Client: The target is the ribonuclease P protein component from Chitinophagaceae.

Target sequence: MASQFSYNRKEKLKSRKQLESLFAGGKSFLVFPVKVFYMQQEHTGVNAGVGVSARNFKKAVQRNRIKRLLREHYRLNKQELHTFMETQAYGVAVFFLYIGRELPEKDLLGQKMPQVLNRLIKELGNEKHP

Starting minibinder: DNTEELNGLLMLKGKFSDGDKEASATLFIKPDSVLLIVRDEDGENEFFFYENVSDSLKEVAIEAFNEAVAKGTIEEMYKLIEFGYEFQELVENQ

The two are predicted to dock like this:
């Protein structure tokens, strides 16, 4: 009965195995400056993770700031993706990788993340389903 | 074994440790990209994503990855992270 504790971590995509599967076998698209990797998975629901390509940002404070912005705008805009996925017999693992060369202004990711998530929904709607 | 390592997907995995500290890394080599992931001893993932990487530079990345993993210490994990920054310059100048 009490085993259904909902932690923020159950939606997060951060296990080594999940990431390896996603990067090895997943599909991708770009809505600059966000590179998106995604893969359908048999269990339902959404697993989402964020990252920053460190090649452009040596300072951890910079990377953590970008990760925080990515998570914030994912949370603000994820409802349509979750609603779409609730109508499916499958789930999705998705990873949002920031590849821009400069720190994003706060408004940039607020403008881009809705476009990213709409594009993801379109890509998932175009895939063959069992 | 059916790998055409110069022209196909290659995934290399490694672990690093010192006492009670552990870390890991994974290197993906794809036709159009290289992705290095380092999970440090605090559990934080560092990602290095490169596009348009020549076959010769892919071999450089593979060799650097394998050398660090062969030594397997946390110090070598940090050297692999530093390689990620240095590799950016190599890719830009190819």
């Amino acid at each position: 009965m009490a085993s259904q504790f909902s932690y923020n971590r159950k939606e997060k995509l951060k296990s080594r195995k999940q990431l390896e599967s996603l990067f090895a076998g997943g599909k991708s698209f770009l809505v600059f400056p966000v590179k998106v990797f995604y893969m359908q998975q048999e269990h339902t629901g959404v697993n989402a993770g964020v990252g920053v390509s460190a090649r452009n940002f040596k300072k951890a404070v910079q990377r953590n700031r970008i990760k925080r912005l990515l998570r914030e705008h994912y949370r603000l805009n994820k409802q349509e993706l979750h609603t779409f996925m609730e109508t499916q017999a499958y789930g999705v693992a998705v990873f949002f990788l920031y590849i821009g060369r400069e720190l994003p202004e706060k408004d940039l990711l607020g403008q881009k993340m809705p476009q990213v998530l709409n594009r993801l929904i379109k890509e998932l709607g175009n895939e063959k389903h069992p | 074994d059916n790998t055409e390592e110069l022209n196909g997907l290659l995934m290399l995995k490694g672990k690093f440790s010192d006492g009670d500290k552990e870390a890991s890394a994974t290197l993906f080599i794809k036709p159009d990209s290289v992705l290095l992931i380092v999970r440090d001893e605090d559990g934080e993932n560092e990602f290095f994503f490169y596009e348009n990487v020549s076959d010769s530079l892919k071999e450089v990345a593979i060799e650097a990855f394998n050398e660090a993993v062969a030594k397997g210490t946390i110090e070598e994990m940090y050297k692999l992270i530093e390689f990620g920054y240095e590799f950016q310059e190599l890719v830009e100048n190819q």

Consultant: All structures and binding effects discussed here are predicted by computation, not measured in a laboratory.

Client: What does the first trial, E51K in the binder's fourth strand, do?

Consultant: Predicted affinity falls. E51 forms a salt bridge with target K35, whereas lysine carries the same charge as that partner and finds no lasting contact.

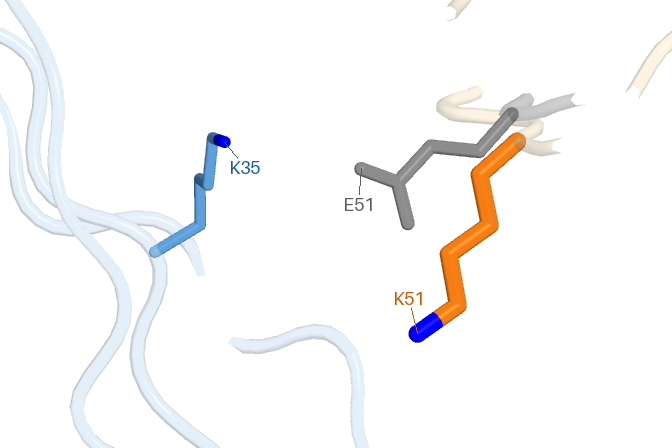
E51K beside target K35, with the old side chain gray, the new one orange and target residues blue. In every panel, a dashed line is a polar contact in that particular model; the text goes by what most predictions agree on, which may be fewer bonds.

Client: What about F28W, in the second strand?

Consultant: It ranks about the same, so F28 stays. Either ring rests against target E20, F23 and A24. Elsewhere, binder F49 gains contact with target K35, but hydrogen bonds to target R16, E20 and R55 disappear.

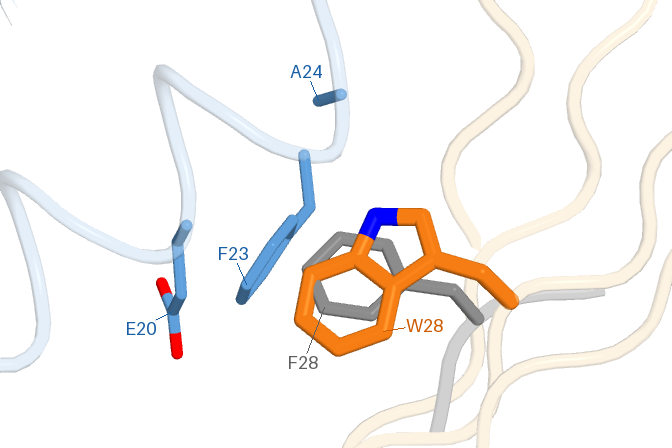
F28W with target E20, F23 and A24.

Client: And F47L, in the fourth strand?

Consultant: Computed binding goes down. F47 nestles against target F23, G51, F95 and L97. Leucine keeps the backbone hydrogen bond to target A54, but of that patch it reaches only F95, probably underfilling it.

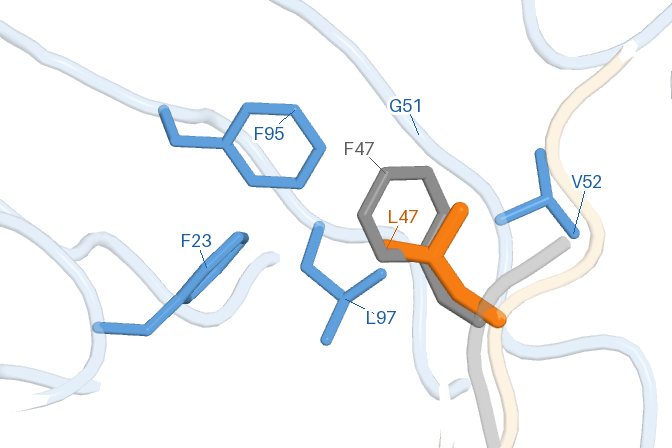
F47L with target F23, G51, V52, F95 and L97.

Client: How does F47Q compare with the best design so far?

Consultant: It comes out behind in the prediction. The backbone bond to target A54 survives, but the polar glutamine loses the ring's hydrophobic contacts.

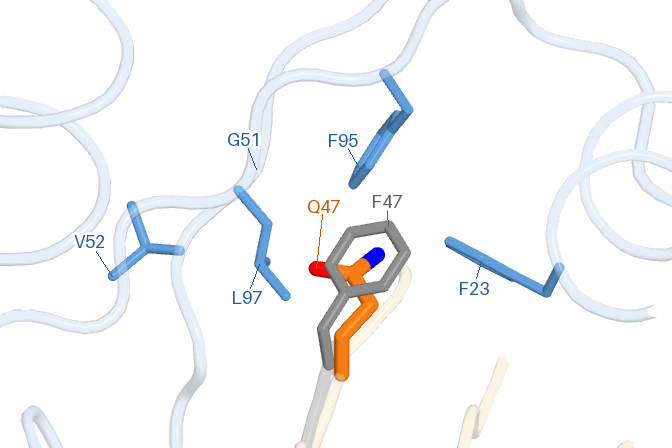
F47Q with target F23, G51, V52, F95 and L97.

Client: What happens with I37T, in the third strand?

Consultant: Predicted affinity rises, making this the best design so far. The smaller, more polar threonine touches target F23 as isoleucine does, and binder A25 loses its backbone hydrogen bond to target R16. These contacts don't explain the gain.

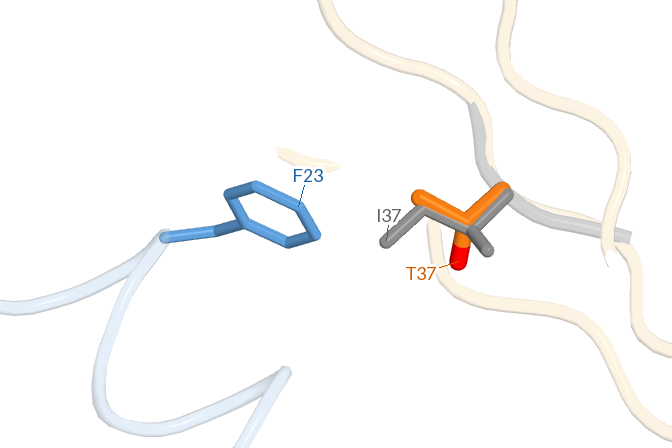
I37T beside target F23.

Client: With T37 carried forward, what does L6A in the first helix do?

Consultant: Computed binding holds about level, and L6 stays. Neither side chain makes persistent contact with the target.

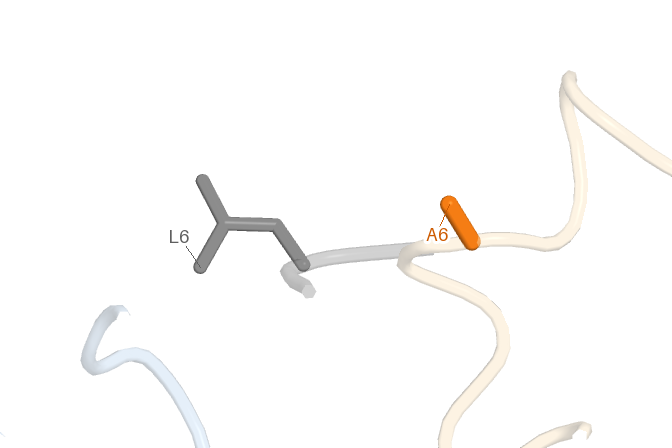
L6A, with the old binder overlaid on the new pose and no target residue near enough to draw.

Client: And F49G, in the fourth strand?

Consultant: Predicted affinity falls sharply. F49 lies against target K35 and L97, while its backbone hydrogen-bonds to target S53 and R55. With glycine, the binder cannot be placed reliably. Removing the ring probably costs packing and loosens the strand.

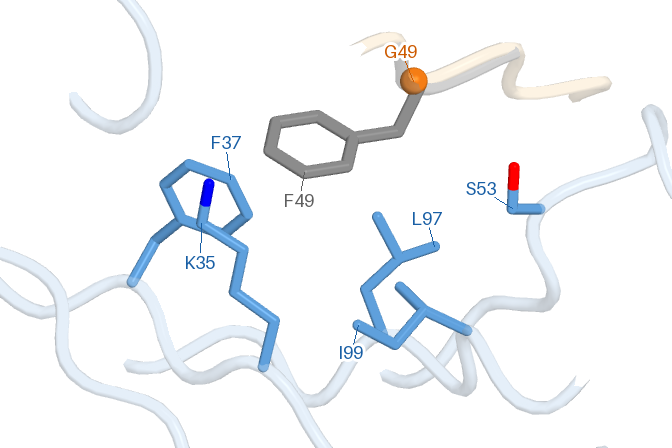
F49G with target K35, F37, S53, L97 and I99.

Client: What about the substitution F47D?

Consultant: It ranks far lower. The prediction settles on no dependable arrangement, so new contacts are unknown. A short, charged side chain likely suits the hydrophobic patch of target F23, F95 and L97 poorly.

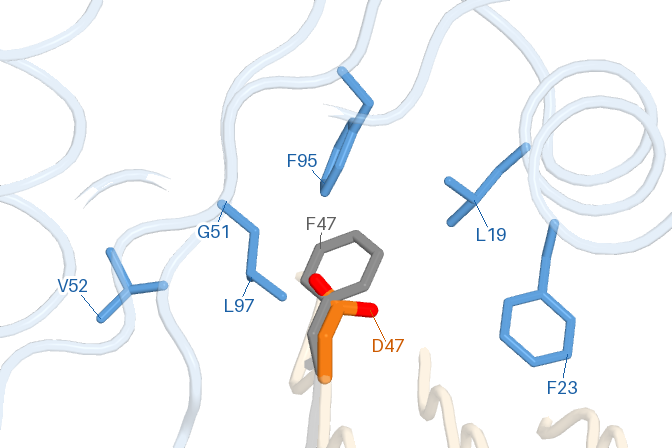
F47D with target L19, F23, G51, V52, F95 and L97.

Client: How does Y85Q, in the third helix, fare?

Consultant: Predicted affinity is essentially unchanged, and Y85 stays. Tyrosine touches target A54, R55 and K58 and hydrogen-bonds to R63. Glutamine keeps only the K58 contact, so the others seem dispensable in this design.

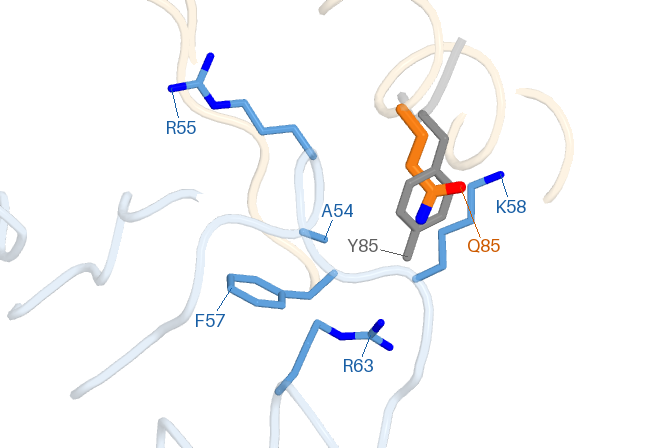
Y85Q with target A54, R55, F57, K58 and R63.

Client: And E46W, in the fourth strand?

Consultant: It comes out ahead in the prediction and is kept alongside T37. A salt bridge to target R63 gives way to tryptophan lying against that arginine, often a favorable pairing. Binder E44 also gains a salt bridge to target K67, binder Y85 hydrogen-bonds to the backbone of target F57, and binder Q88 switches its hydrogen bond from target R55 to N56. Any of these shifts may contribute.

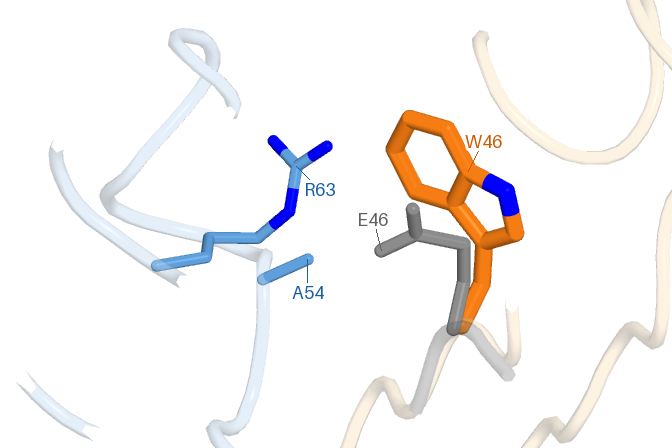
E46W with target A54 and R63.

Client: What does F49V do to that design?

Consultant: Computed binding goes down steeply. Valine makes backbone hydrogen bonds to target S53 and R55 and still touches L97, but loses the ring's contacts with target K35 and F37. Backbone bonding apparently cannot replace that reach.

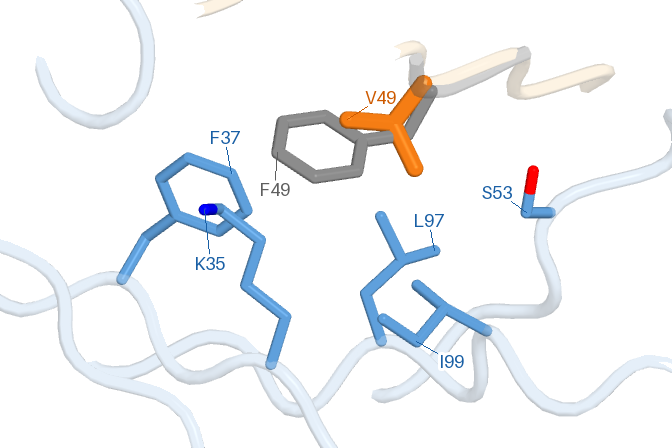
F49V with target K35, F37, S53, L97 and I99.

Client: What about F28E?

Consultant: It comes out far behind in the prediction. Glutamate still touches target F23 and hydrogen-bonds to the backbone of A24, but no longer packs against E20 or A24. Binder T26 loses its hydrogen bond to target E20, and binder T37 loses contact with target F23. Lost hydrophobic cover and repulsion from E20 are plausible causes.

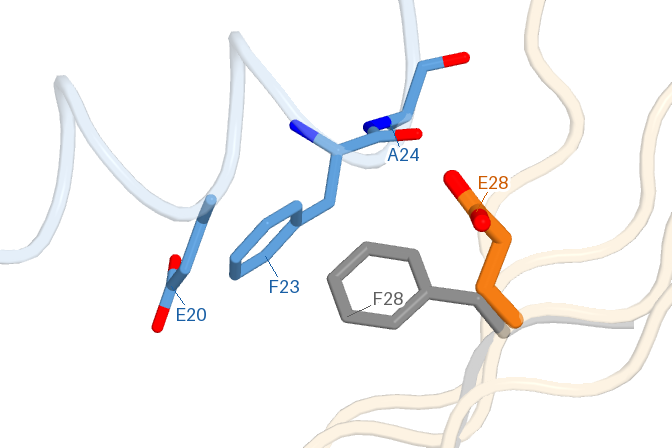
F28E with target E20, F23 and A24.

Client: How does Y85I fare?

Consultant: It ranks lower. Isoleucine retains contact with target K58 but gives up A54, R55 and the hydrogen bond to the F57 backbone. Glutamine also keeps only K58, without penalty in the earlier design, so lost contacts alone don't explain this. Isoleucine's branched shape or the presence of binder W46 may matter.

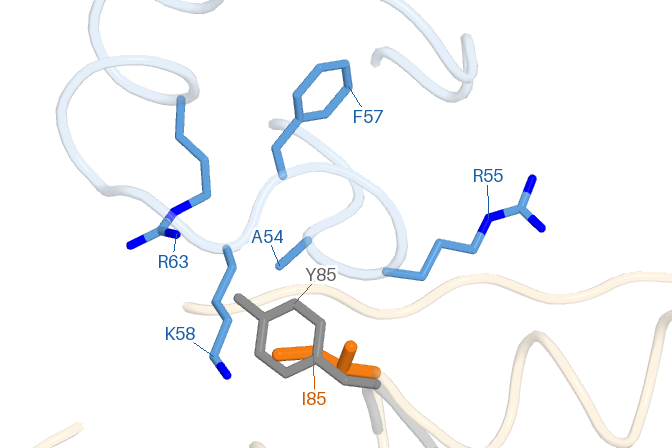
Y85I with target A54, R55, F57, K58 and R63.

Client: And F47Q, now that the binder has T37 and W46?

Consultant: Predicted affinity falls a long way. Glutamine keeps the backbone bond to target A54 and touches F95 and L97, but loses F23 and G51. The salt bridge from binder E44 to target K67 also goes. An amide again seems a poor replacement for the ring.

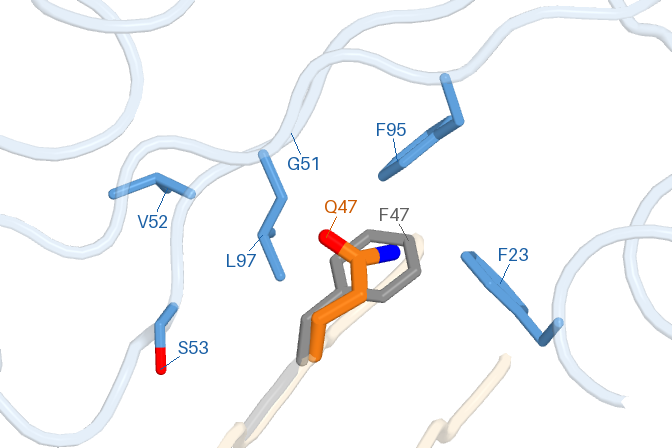
F47Q with target F23, G51, V52, S53, F95 and L97.

Client: What does E92Y, in the third helix, do?

Consultant: It comes out about even, so E92 stays. Tyrosine gives up a salt bridge to target R101 without finding a stable partner, and binder Q88 loses its hydrogen bond to target N56. Neither link appears essential.

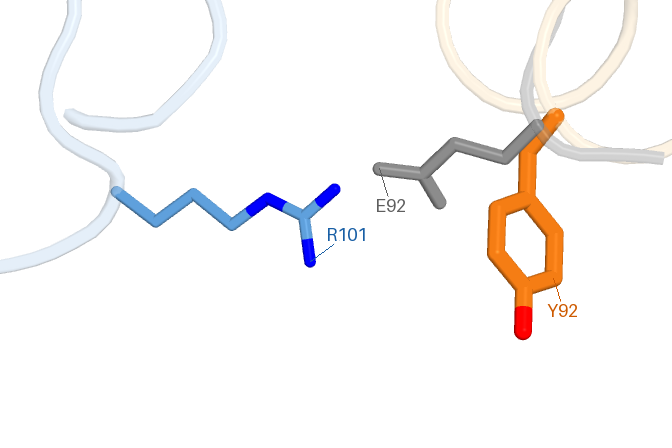
E92Y beside target R101.

Client: And Q88A, in the same helix?

Consultant: Computed binding goes up, and this becomes the best design so far. Alanine stays against target R55 while dropping the hydrogen bond to target N56. No new contact explains the gain, though alanine's small size and preference for helices may help.

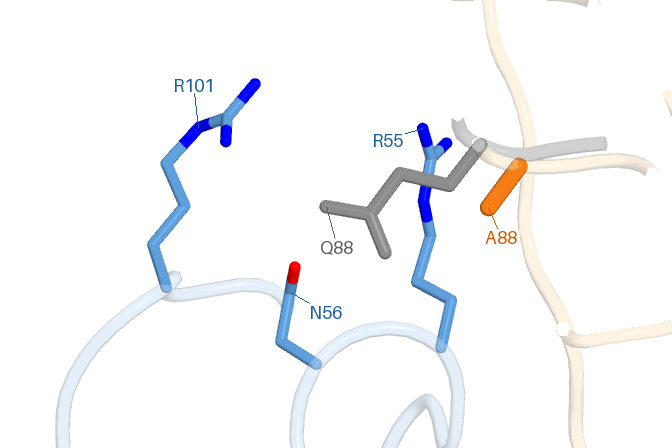
Q88A with target R55, N56 and R101.

Client: What does Y85I do with A88 in place?

Consultant: Predicted affinity falls. Isoleucine again touches only target K58, losing the packing with A54 and R55 and the hydrogen bonds to R63 and the F57 backbone. New contacts from binder S24 to target R16 and binder W46 to target A54 evidently don't compensate.

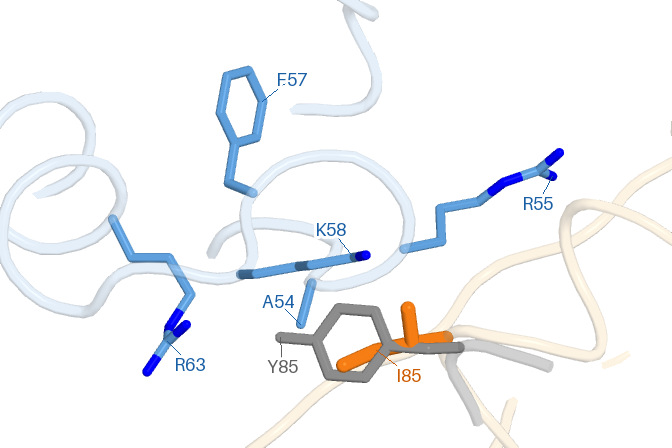
Y85I with target A54, R55, F57, K58 and R63.

Client: Which design is best overall?

Consultant: The one carrying I37T, E46W and Q88A. It ranks far higher than the start, and its interface is predicted with confidence.

Final sequence: DNTEELNGLLMLKGKFSDGDKEASATLFIKPDSVLLTVRDEDGENWFFFYENVSDSLKEVAIEAFNEAVAKGTIEEMYKLIEFGYEFAELVENQ

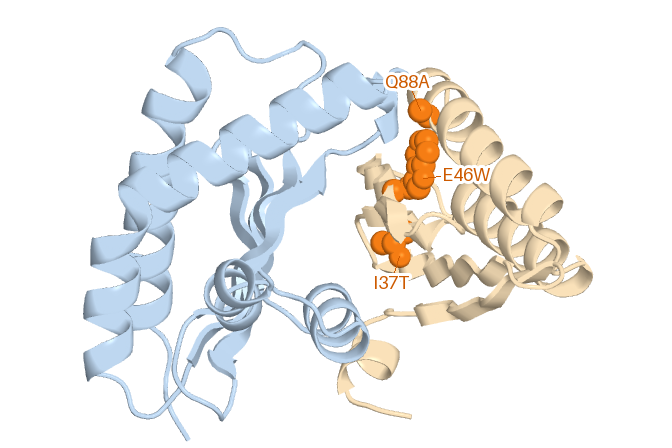
The final complex, with the target pale blue, the binder pale orange and the side chains that differ from the start as orange spheres.

Client: So what does this target want from a binder?

Consultant: The predictions favor aromatic side chains at the heart of the interface. Binder F47 covers target F23, G51, F95 and L97, and binder F49 covers target K35, F37 and L97, while their backbone hydrogen-bonds to target S53, A54 and R55. Binder position 28 takes phenylalanine or tryptophan against target E20, F23 and A24.

Around that core, they favor binder E51 opposite target K35, tryptophan at 46 against target R63, threonine at 37 beside target F23, and alanine at 88 beside target R55. Tyrosine suits binder position 85, with glutamine tolerated in an earlier design, while positions 6 and 92 are indifferent to the substitutions tried.

They argue against smaller or polar replacements at binder position 47, glycine or valine at 49, glutamate at 28, lysine at 51 and isoleucine at 85. Some salt bridges and hydrogen bonds can be traded away, but every removal of a ring at 28, 47 or 49 lowers predicted affinity.